Changing an antibody Fv against a Paracoccaceae monooxygenase

The target is an antibiotic biosynthesis monooxygenase from Paracoccaceae: MHFIVNHLPIRADADWPEMARRFGDFAAGLKVSRPGVTSALLLRAGEEEAIVIVGYADLATLKDVSSNVAAPWFAENIRPYLSGPAARSVGEMLAGFA

The starting antibody Fv is: VH: QVQLQESGPGLVKPSETLSLTCTVSGFDVDLYDWHWVRQAPGKGLEWLGVIEVGVSTEYNTPFTSRLTISVDTSKNQFSLKLSSVTAADTAVYYCARRQWLALDHWGQGTLVTVSS VL: EIVLTQSPDFQSVTPKEKVTITCRASQSVSTNLHWYQQKPDQSPKLLIKHASTLQSGIPSRFSGSGSGTDFTLTINSLEAEDAATYYCQQSKGWPWTFGQGTKLEIK

The predicted pose of the binder on its target:
């Protein structure tokens, strides 16, 4: 199981309800169309900070979905809310449950 | 071993297009964010731009009309094209990987000379 | 654009001494400031990330501190191999920028 974690600096004037609605709709669509996506979370970590966590059953699914589906969608729908670069990391789950 | 390796012509004529490729081993090119940085002889480091997850680009202001960064996932490579070059574009060009917000892996660099 | 100004531009240093290099940002970068070492004819190498986090494989004699606009790189006991040019770099906003560099030479 693999995860992509994004720390997002959010604009002070961002519409959080709309951003959350966009993400929620996308996540619901992924759950149906891409069974290898094990989780998709948008967290409010502060007034101007969000965290996005997307989990994948295997690395092949992560590569396919992240580059062909998630990244283009994020570029169009979430990136306009950012005040600067997203901090992004990819990790393999070594322990725990999700 | 994880490596980034720049390749391309070492000499480019003025007004032509500088074209470089970074070949990546040990990391998947579409999972990370890839930067180009250059250094004119005897000068400091200059950030050129980034391609994020193979899709989104940001370019340094002087280069927005001349610079293209792209990814070829089938070859696990990313590339730089800089059009309409002048002698001021003579530099060592580095490709680099971003981990979080820092450039943690760098290529060896390749010198490109712009000369008639 | 966020301008980073390093001080000093050049320093001649004695082995085993403590060395301090500063980086000042023209506006707050929070902790989004990183330090690189570049030896002659080599690629830059990440030393310190996020103001104060030591990169894996870097000797513990290197440390970083600061937030906002004022940052410091410290080498607590200089070794001969530390002769290099040091750059700070901010990742707070686009475009990313580097400081002008600080060259350290061994006396």
């Amino acid at each position: 199981m693999h995860f992509i974690v994004n720390h997002l600096p959010i604009r002070a004037d961002a519409d959080w309800p709309e951003m959350a609605r966009r993400f929620g709709d996308f996540a619901a669509g992924l759950k149906v169309s891409r069974p290898g996506v094990t989780s998709a979370l948008l967290l409010r970590a502060g007034e101007e900070e969000a965290i996005v966590i997307v989990g994948y059953a295997d690395l092949a699914t992560l590569k396919d979905v992240s580059s062909n589906v998630a990244a283009p969608w994020f570029a169009e729908n979430i990136r306009p809310y950012l005040s600067g670069p997203a901090a992004r990391s990819v990790g393999e789950m070594l322990a725990g449950f999700a | 071993q994880v490596q980034l390796q720049e390749s391309g012509p070492g000499l480019v004529k003025p007004s032509e297009t500088l074209s470089l490729t970074c070949t990546v081993s040990g990391f998947d090119v579409d999972l990370y964010d890839w930067h180009w940085v250059r250094q004119a002889p005897g000068k400091g480091l200059e950030w050129l731009g980034v391609i994020e997850v193979g899709v989104s680009t940001e370019y340094n202001t002087p280069f927005t009309s001349r610079l293209t960064i792209s990814v070829d996932t089938s070859k696990n490579q990313f590339s730089l094209k800089l059009s309409s070059v002048t002698a001021a574009d003579t530099a060592v060009y580095y490709c680099a990987r971003r981990q979080w917000l820092a450039l943690d892996h760098w290529g060896q660099g390749t010198l490109v000379t712009v000369s008639s | 654009e966020i301008v980073l100004t390093q001080s000093p531009d050049f320093q001649s240093v004695t082995p085993k001494e403590k060395v301090t290099i500063t980086c000042r940002a023209s506006q707050s970068v929070s902790t989004n400031l990183h330090w690189y070492q570049q030896k002659p004819d080599q690629s830059p190498k990440l030393l310190i990330k996020h103001a104060s986090t030591l990169q894996s494989g870097i000797p513990s004699r290197f440390s970083g501190s600061g937030s906002g606009t004022d940052f410091t790189l410290t080498i607590n006991s200089l070794e001969a191999e530390d002769a290099a040019t040091y750059y700070c770099q901010q990742s707070k906003g686009w475009p990313w920028t580097f400081g002008q560099g600080t060259k350290l030479e061994i006396k």

The target site combines a helical face, including K63, S67, A71, A75 and R79, with a loop and strand running from L82 to V90. Antibody residues are numbered sequentially along each chain. All structures and binding effects here are computed, not measured. Each mutant is compared with its parent, the best design so far, and replaces it only by ranking higher.

We begin with heavy-chain D28→G + S56→A + T57→I. D28 forms a salt bridge with target K63, while S56 rests against target R79 and T57 grazes it. The mutant ranks far lower. It has no reliable pose, so losing the salt bridge is only a possible cause.

Light-chain S91→W replaces a serine that just reaches target P85. Predicted affinity is far lower. No dependable pose emerges, but tryptophan may be too bulky for this space.

In heavy-chain S56→E + R98→L + light-chain K92→I, the original serine touches target R79, the arginine skims target P85 and A86, and the lysine skims target G84 and P85. This mutant ranks lower. L98 meets target A87, E56 only brushes target A75, and I92 makes no lasting contact. Heavy-chain D33 loses its salt bridge to target R88, which may outweigh new contacts along the strand.

Heavy-chain Q99→E alters a residue in faint contact with target R88 and S89. The change is predicted to strengthen binding and is carried forward. E99 hydrogen-bonds to target S89, probably because a carboxylate is a stronger acceptor than an amide.

Next comes heavy-chain W100→Q + L103→F + light-chain T31→K. W100 lies against target H7, A87, R88 and S89; the others have no regular partner. Predicted affinity is lower. Q100 hardly reaches the strand, F103 and K31 add no contact, and heavy-chain R98 and E99 lose hydrogen bonds to the target. A looser hold on the strand is a plausible cause, though no single change can be blamed.

Heavy-chain V53→P replaces a valine nestled against target A71 and R88. It ranks far lower. Proline only grazes A71, and heavy-chain L31 loses its backbone hydrogen bond to target R88. The rigid ring probably reshapes the loop and shifts its neighbours.

Heavy-chain L101→I + light-chain S91→L + W94→I alters three residues around target P85. The serine's contact is slight, and L101 also covers target A87. Together they are predicted to weaken binding greatly. Without a trustworthy pose, a spoiled fit around the proline remains a guess.

Light-chain S30→R changes a residue with no persistent target contact. The ranking is essentially unchanged, and the parent stays. Arginine finds no partner either, which probably explains the indifference.

Heavy-chain L31→G + V53→D + W100→Q changes three contact residues: L31 lies on target L62 and K63, V53 on target A71 and R88, and W100 along the strand. Predicted affinity is far lower. The pose is uncertain, but removing so much nonpolar surface is a likely cost.

In heavy-chain R98→Q + W100→Q + light-chain W96→Y, the parent's R98 hydrogen-bonds to the backbone of target A86, W100 covers the strand, and W96 touches target P85. The mutant ranks higher and becomes the parent. Q100 hydrogen-bonds to target S89, Y96 keeps the proline contact, and Q98 brushes A86. Since W100→Q also appears in lower-ranking mutants, its value probably depends on the accompanying changes.

Consider heavy-chain D33→E + E52→R + light-chain G93→N. D33 and E52 form salt bridges with target R88 and R79, respectively, and G93 skims target P85. This combination ranks far lower. Both bridges disappear, N93 only grazes the target loop, and R52 presses against target R88, suggesting repulsion between positive charges.

Heavy-chain V29→I + S56→V + light-chain P95→K involves just one regular contact, between S56 and target R79. Predicted affinity is higher, and all three changes are kept. V56 settles on target A75, while I29 and K95 stay off the target. Heavy-chain V53 gains contact with target S66 and a backbone hydrogen bond to target S67, as heavy-chain D30 moves from S67 to target K63. A better fit along the helical face seems likely, though the changes are not tested separately.

Heavy-chain V53→G + L101→G + light-chain W94→Y spans the site. V53 touches target S66, S67, A71 and R88, L101 covers target P85 and A87, and W94 lies across target R79 and the loop. The mutant ranks far lower. Y94 keeps most contacts and hydrogen-bonds to the R79 backbone, but the glycines touch little or nothing. Their lost packing probably dominates.

With heavy-chain D33→G + L101→D + light-chain S91→T, the affected contacts are the D33 bridge to target R88, L101 against target P85 and A87, and a faint touch of S91 on P85. Predicted affinity is much lower. G33 loses contact, although heavy-chain E52 takes up R88, and T91 behaves like the serine. D101 places a charge against nonpolar A87, probably at a cost in shedding water.

Heavy-chain D33→W changes only the aspartate paired with target R88. It is predicted to weaken binding sharply. Tryptophan scarcely meets R88, and heavy-chain V53 loses target S66 and S67. Heavy-chain E52 again pairs with R88, apparently an inadequate substitute.

In heavy-chain D28→R + V56→M + light-chain Y96→E, the parent's D28 pairs with target K63, V56 rests on target A75, and Y96 now only skims target P85. The result ranks far lower. M56 reaches target A75 and R79, but E96 loses contact, and R28 sits beside K63, where attraction probably becomes repulsion.

Heavy-chain D33→G + E58→Q + L101→I replaces the salt-bridge partners of target R88 and R79, plus the leucine over target P85 and A87. Predicted affinity is far lower. No reliable pose shows why, though losing both acids is a reasonable suspect.

The best design carries heavy-chain V29→I + S56→V + R98→Q + Q99→E + W100→Q and light-chain P95→K + W96→Y. It ranks far higher than the start, and its interface is predicted with confidence.

Its sequence is: VH: QVQLQESGPGLVKPSETLSLTCTVSGFDIDLYDWHWVRQAPGKGLEWLGVIEVGVVTEYNTPFTSRLTISVDTSKNQFSLKLSSVTAADTAVYYCARQEQLALDHWGQGTLVTVSS VL: EIVLTQSPDFQSVTPKEKVTITCRASQSVSTNLHWYQQKPDQSPKLLIKHASTLQSGIPSRFSGSGSGTDFTLTINSLEAEDAATYYCQQSKGWKYTFGQGTKLEIK

The predictions favor acidic side chains facing this target's positive charges: heavy-chain D28, D33 and E58 opposite target K63, R88 and R79, respectively. Of these, only D33 is tested alone. They also favor compact nonpolar packing, with heavy-chain L31 on target K63 and V90, heavy-chain V53 and V56 on the helical face, and heavy-chain L101 on target P85 and A87. Light-chain W94 supplies a broad aromatic surface over the target loop.

Along the strand, the predictions favor hydrogen-bonding side chains. Heavy-chain Q100 bonds to target S89 and the R88 backbone in suitable company, and heavy-chain E99 helps as a single change, although its own hydrogen bond does not persist in the best design. They disfavor positive charges beside target K63 or R88, proline at heavy-chain 53, bulk at light-chain 91, and combinations that put glycine or aspartate in the nonpolar packing positions.

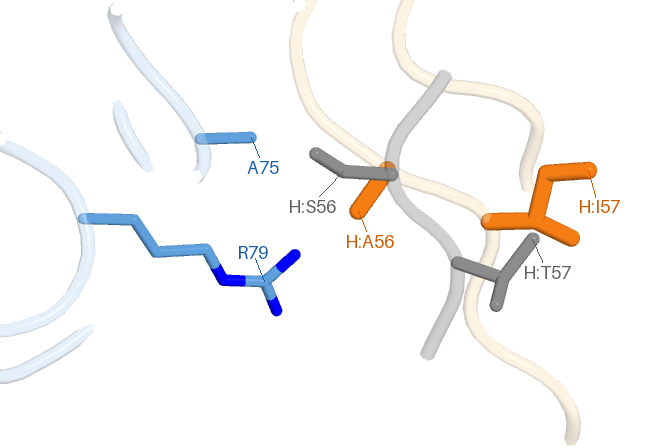
Heavy-chain S56→A + T57→I is shown with target A75 and R79, with old side chains gray, new ones orange and target residues blue. Here and below, any dashes link polar atoms that lie close in one sampled model; the text counts only contacts that most of the models share.



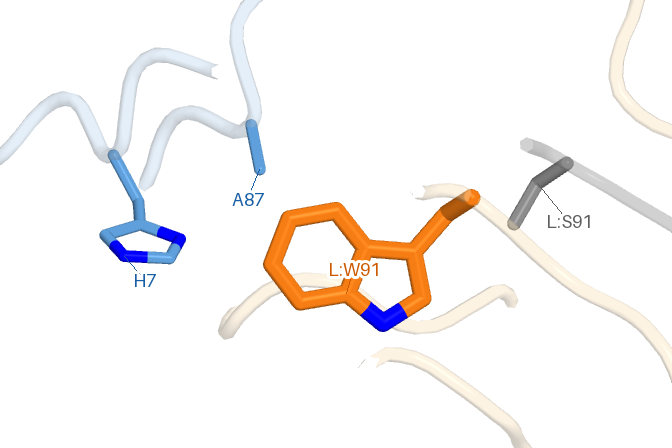
Light-chain S91→W is shown with target H7 and A87.



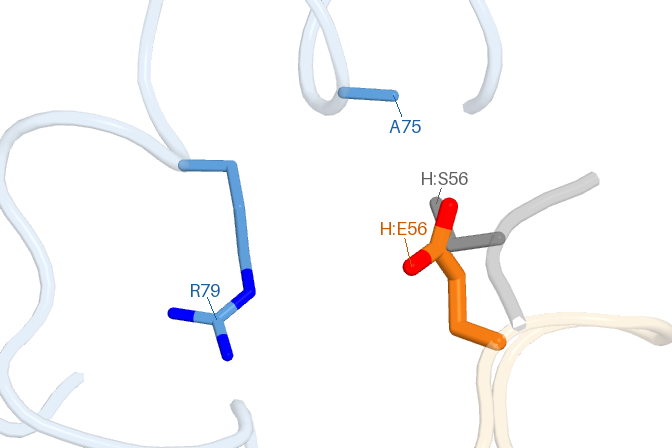
Heavy-chain S56→E is shown with target A75 and R79.



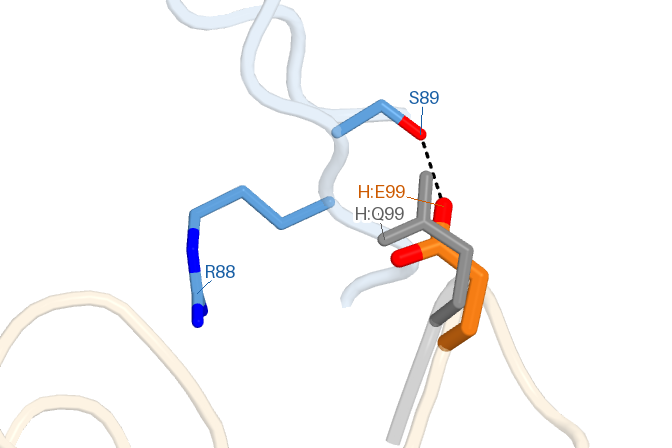
Heavy-chain Q99→E is shown with target R88 and S89.



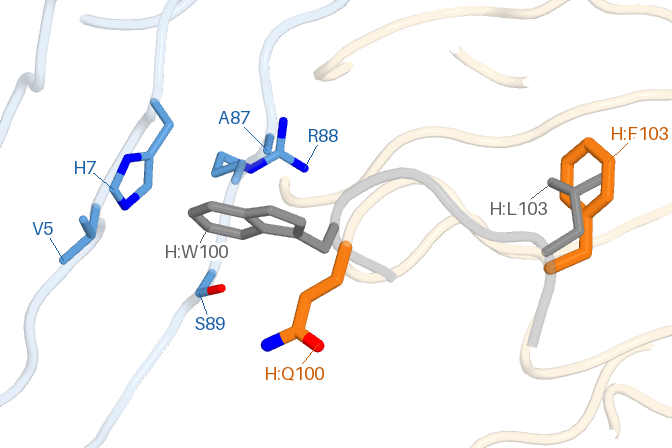
Heavy-chain W100→Q + L103→F is shown with target H7 and A87 to S89.



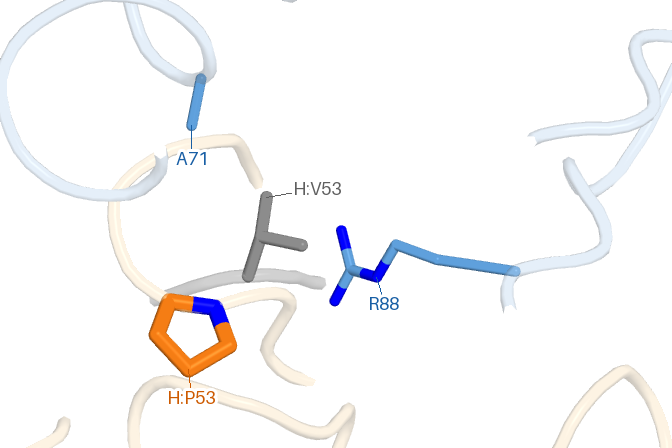
Heavy-chain V53→P is shown with target A71 and R88.



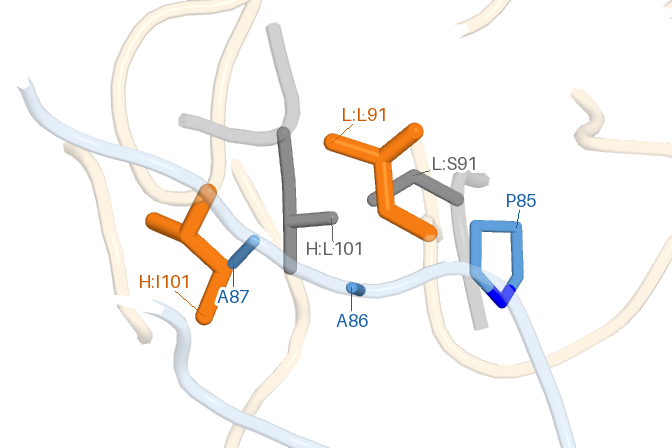
Heavy-chain L101→I + light-chain S91→L is shown with target P85 to A87.



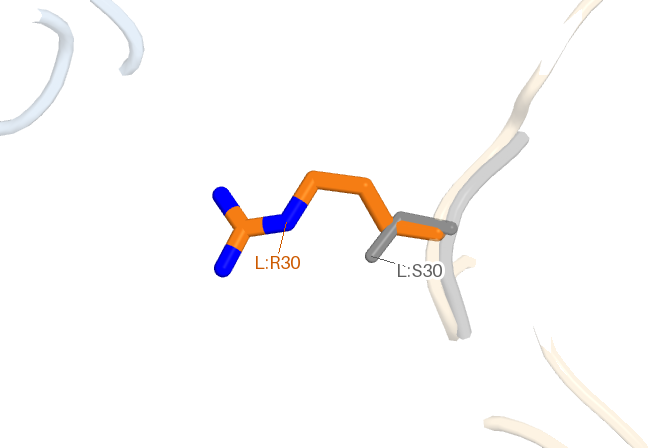
Light-chain S30→R has no target residue near enough to draw.



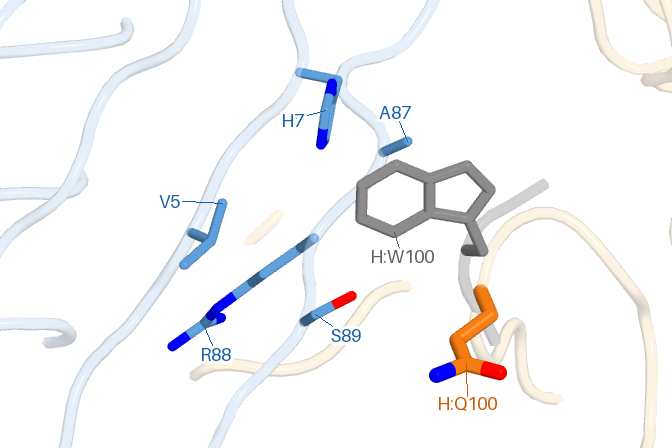
Heavy-chain W100→Q is shown with target H7 and A87 to S89.



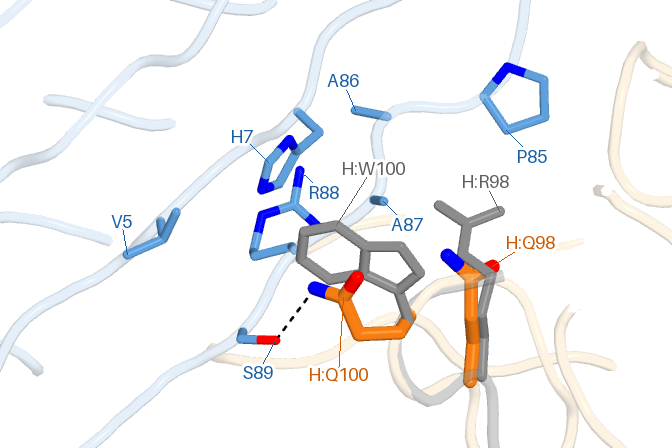
Heavy-chain R98→Q + W100→Q is shown with target H7 and P85 to S89.



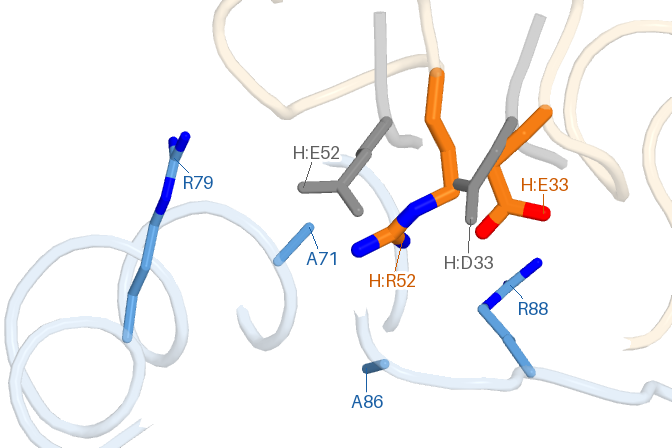
Heavy-chain D33→E + E52→R is shown with target R79 and R88.



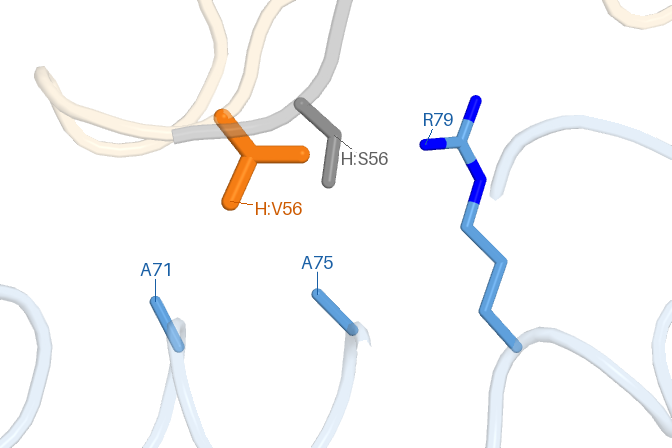
Heavy-chain S56→V is shown with target A71, A75 and R79.



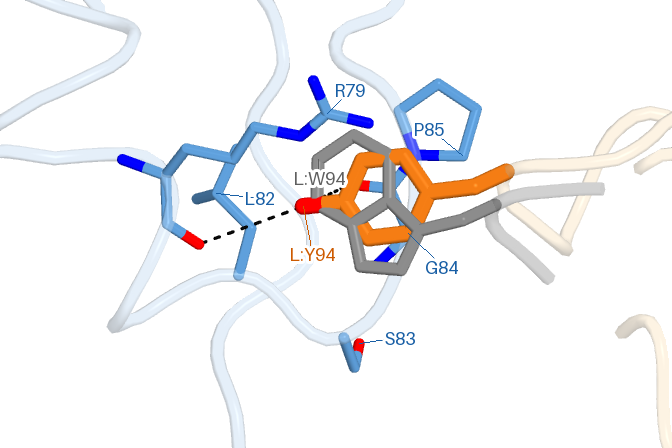
Light-chain W94→Y is shown with target R79 and L82 to P85.



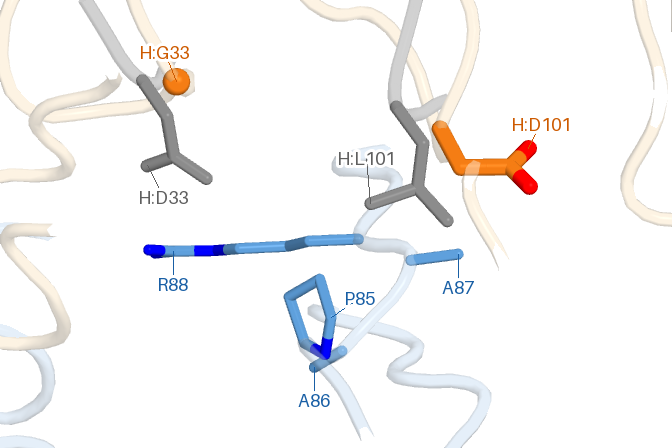
Heavy-chain D33→G + L101→D is shown with target P85 to R88.



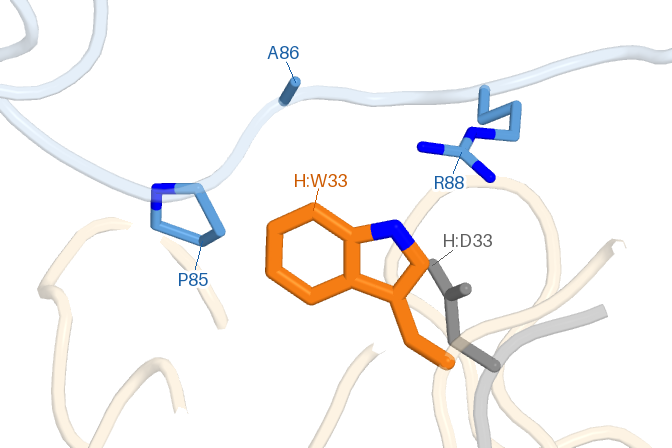
Heavy-chain D33→W is shown with target P85, A86 and R88.



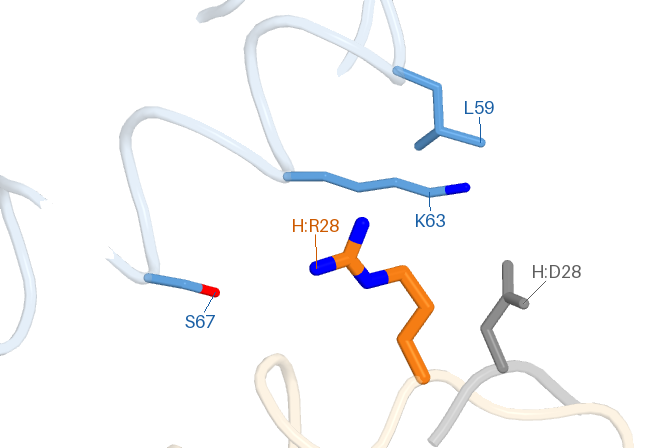
Heavy-chain D28→R is shown with target L59, K63 and S67.



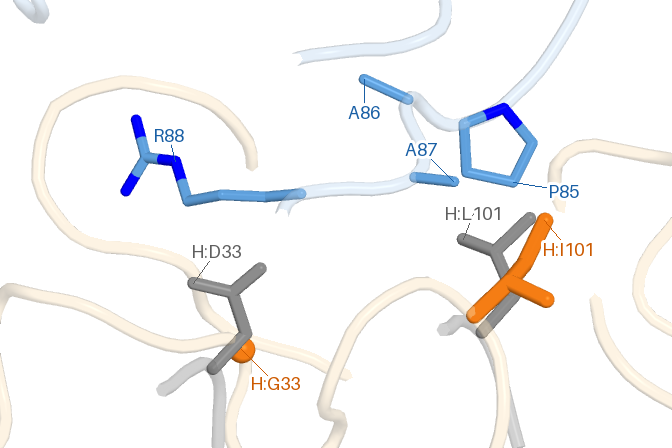
Heavy-chain D33→G + L101→I is shown with target P85 to R88.



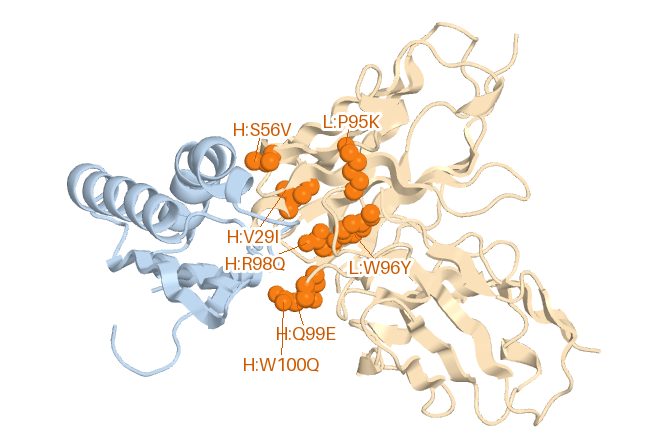
The final complex shows the target in pale blue and the antibody in pale orange, with side chains that differ from the start as orange spheres.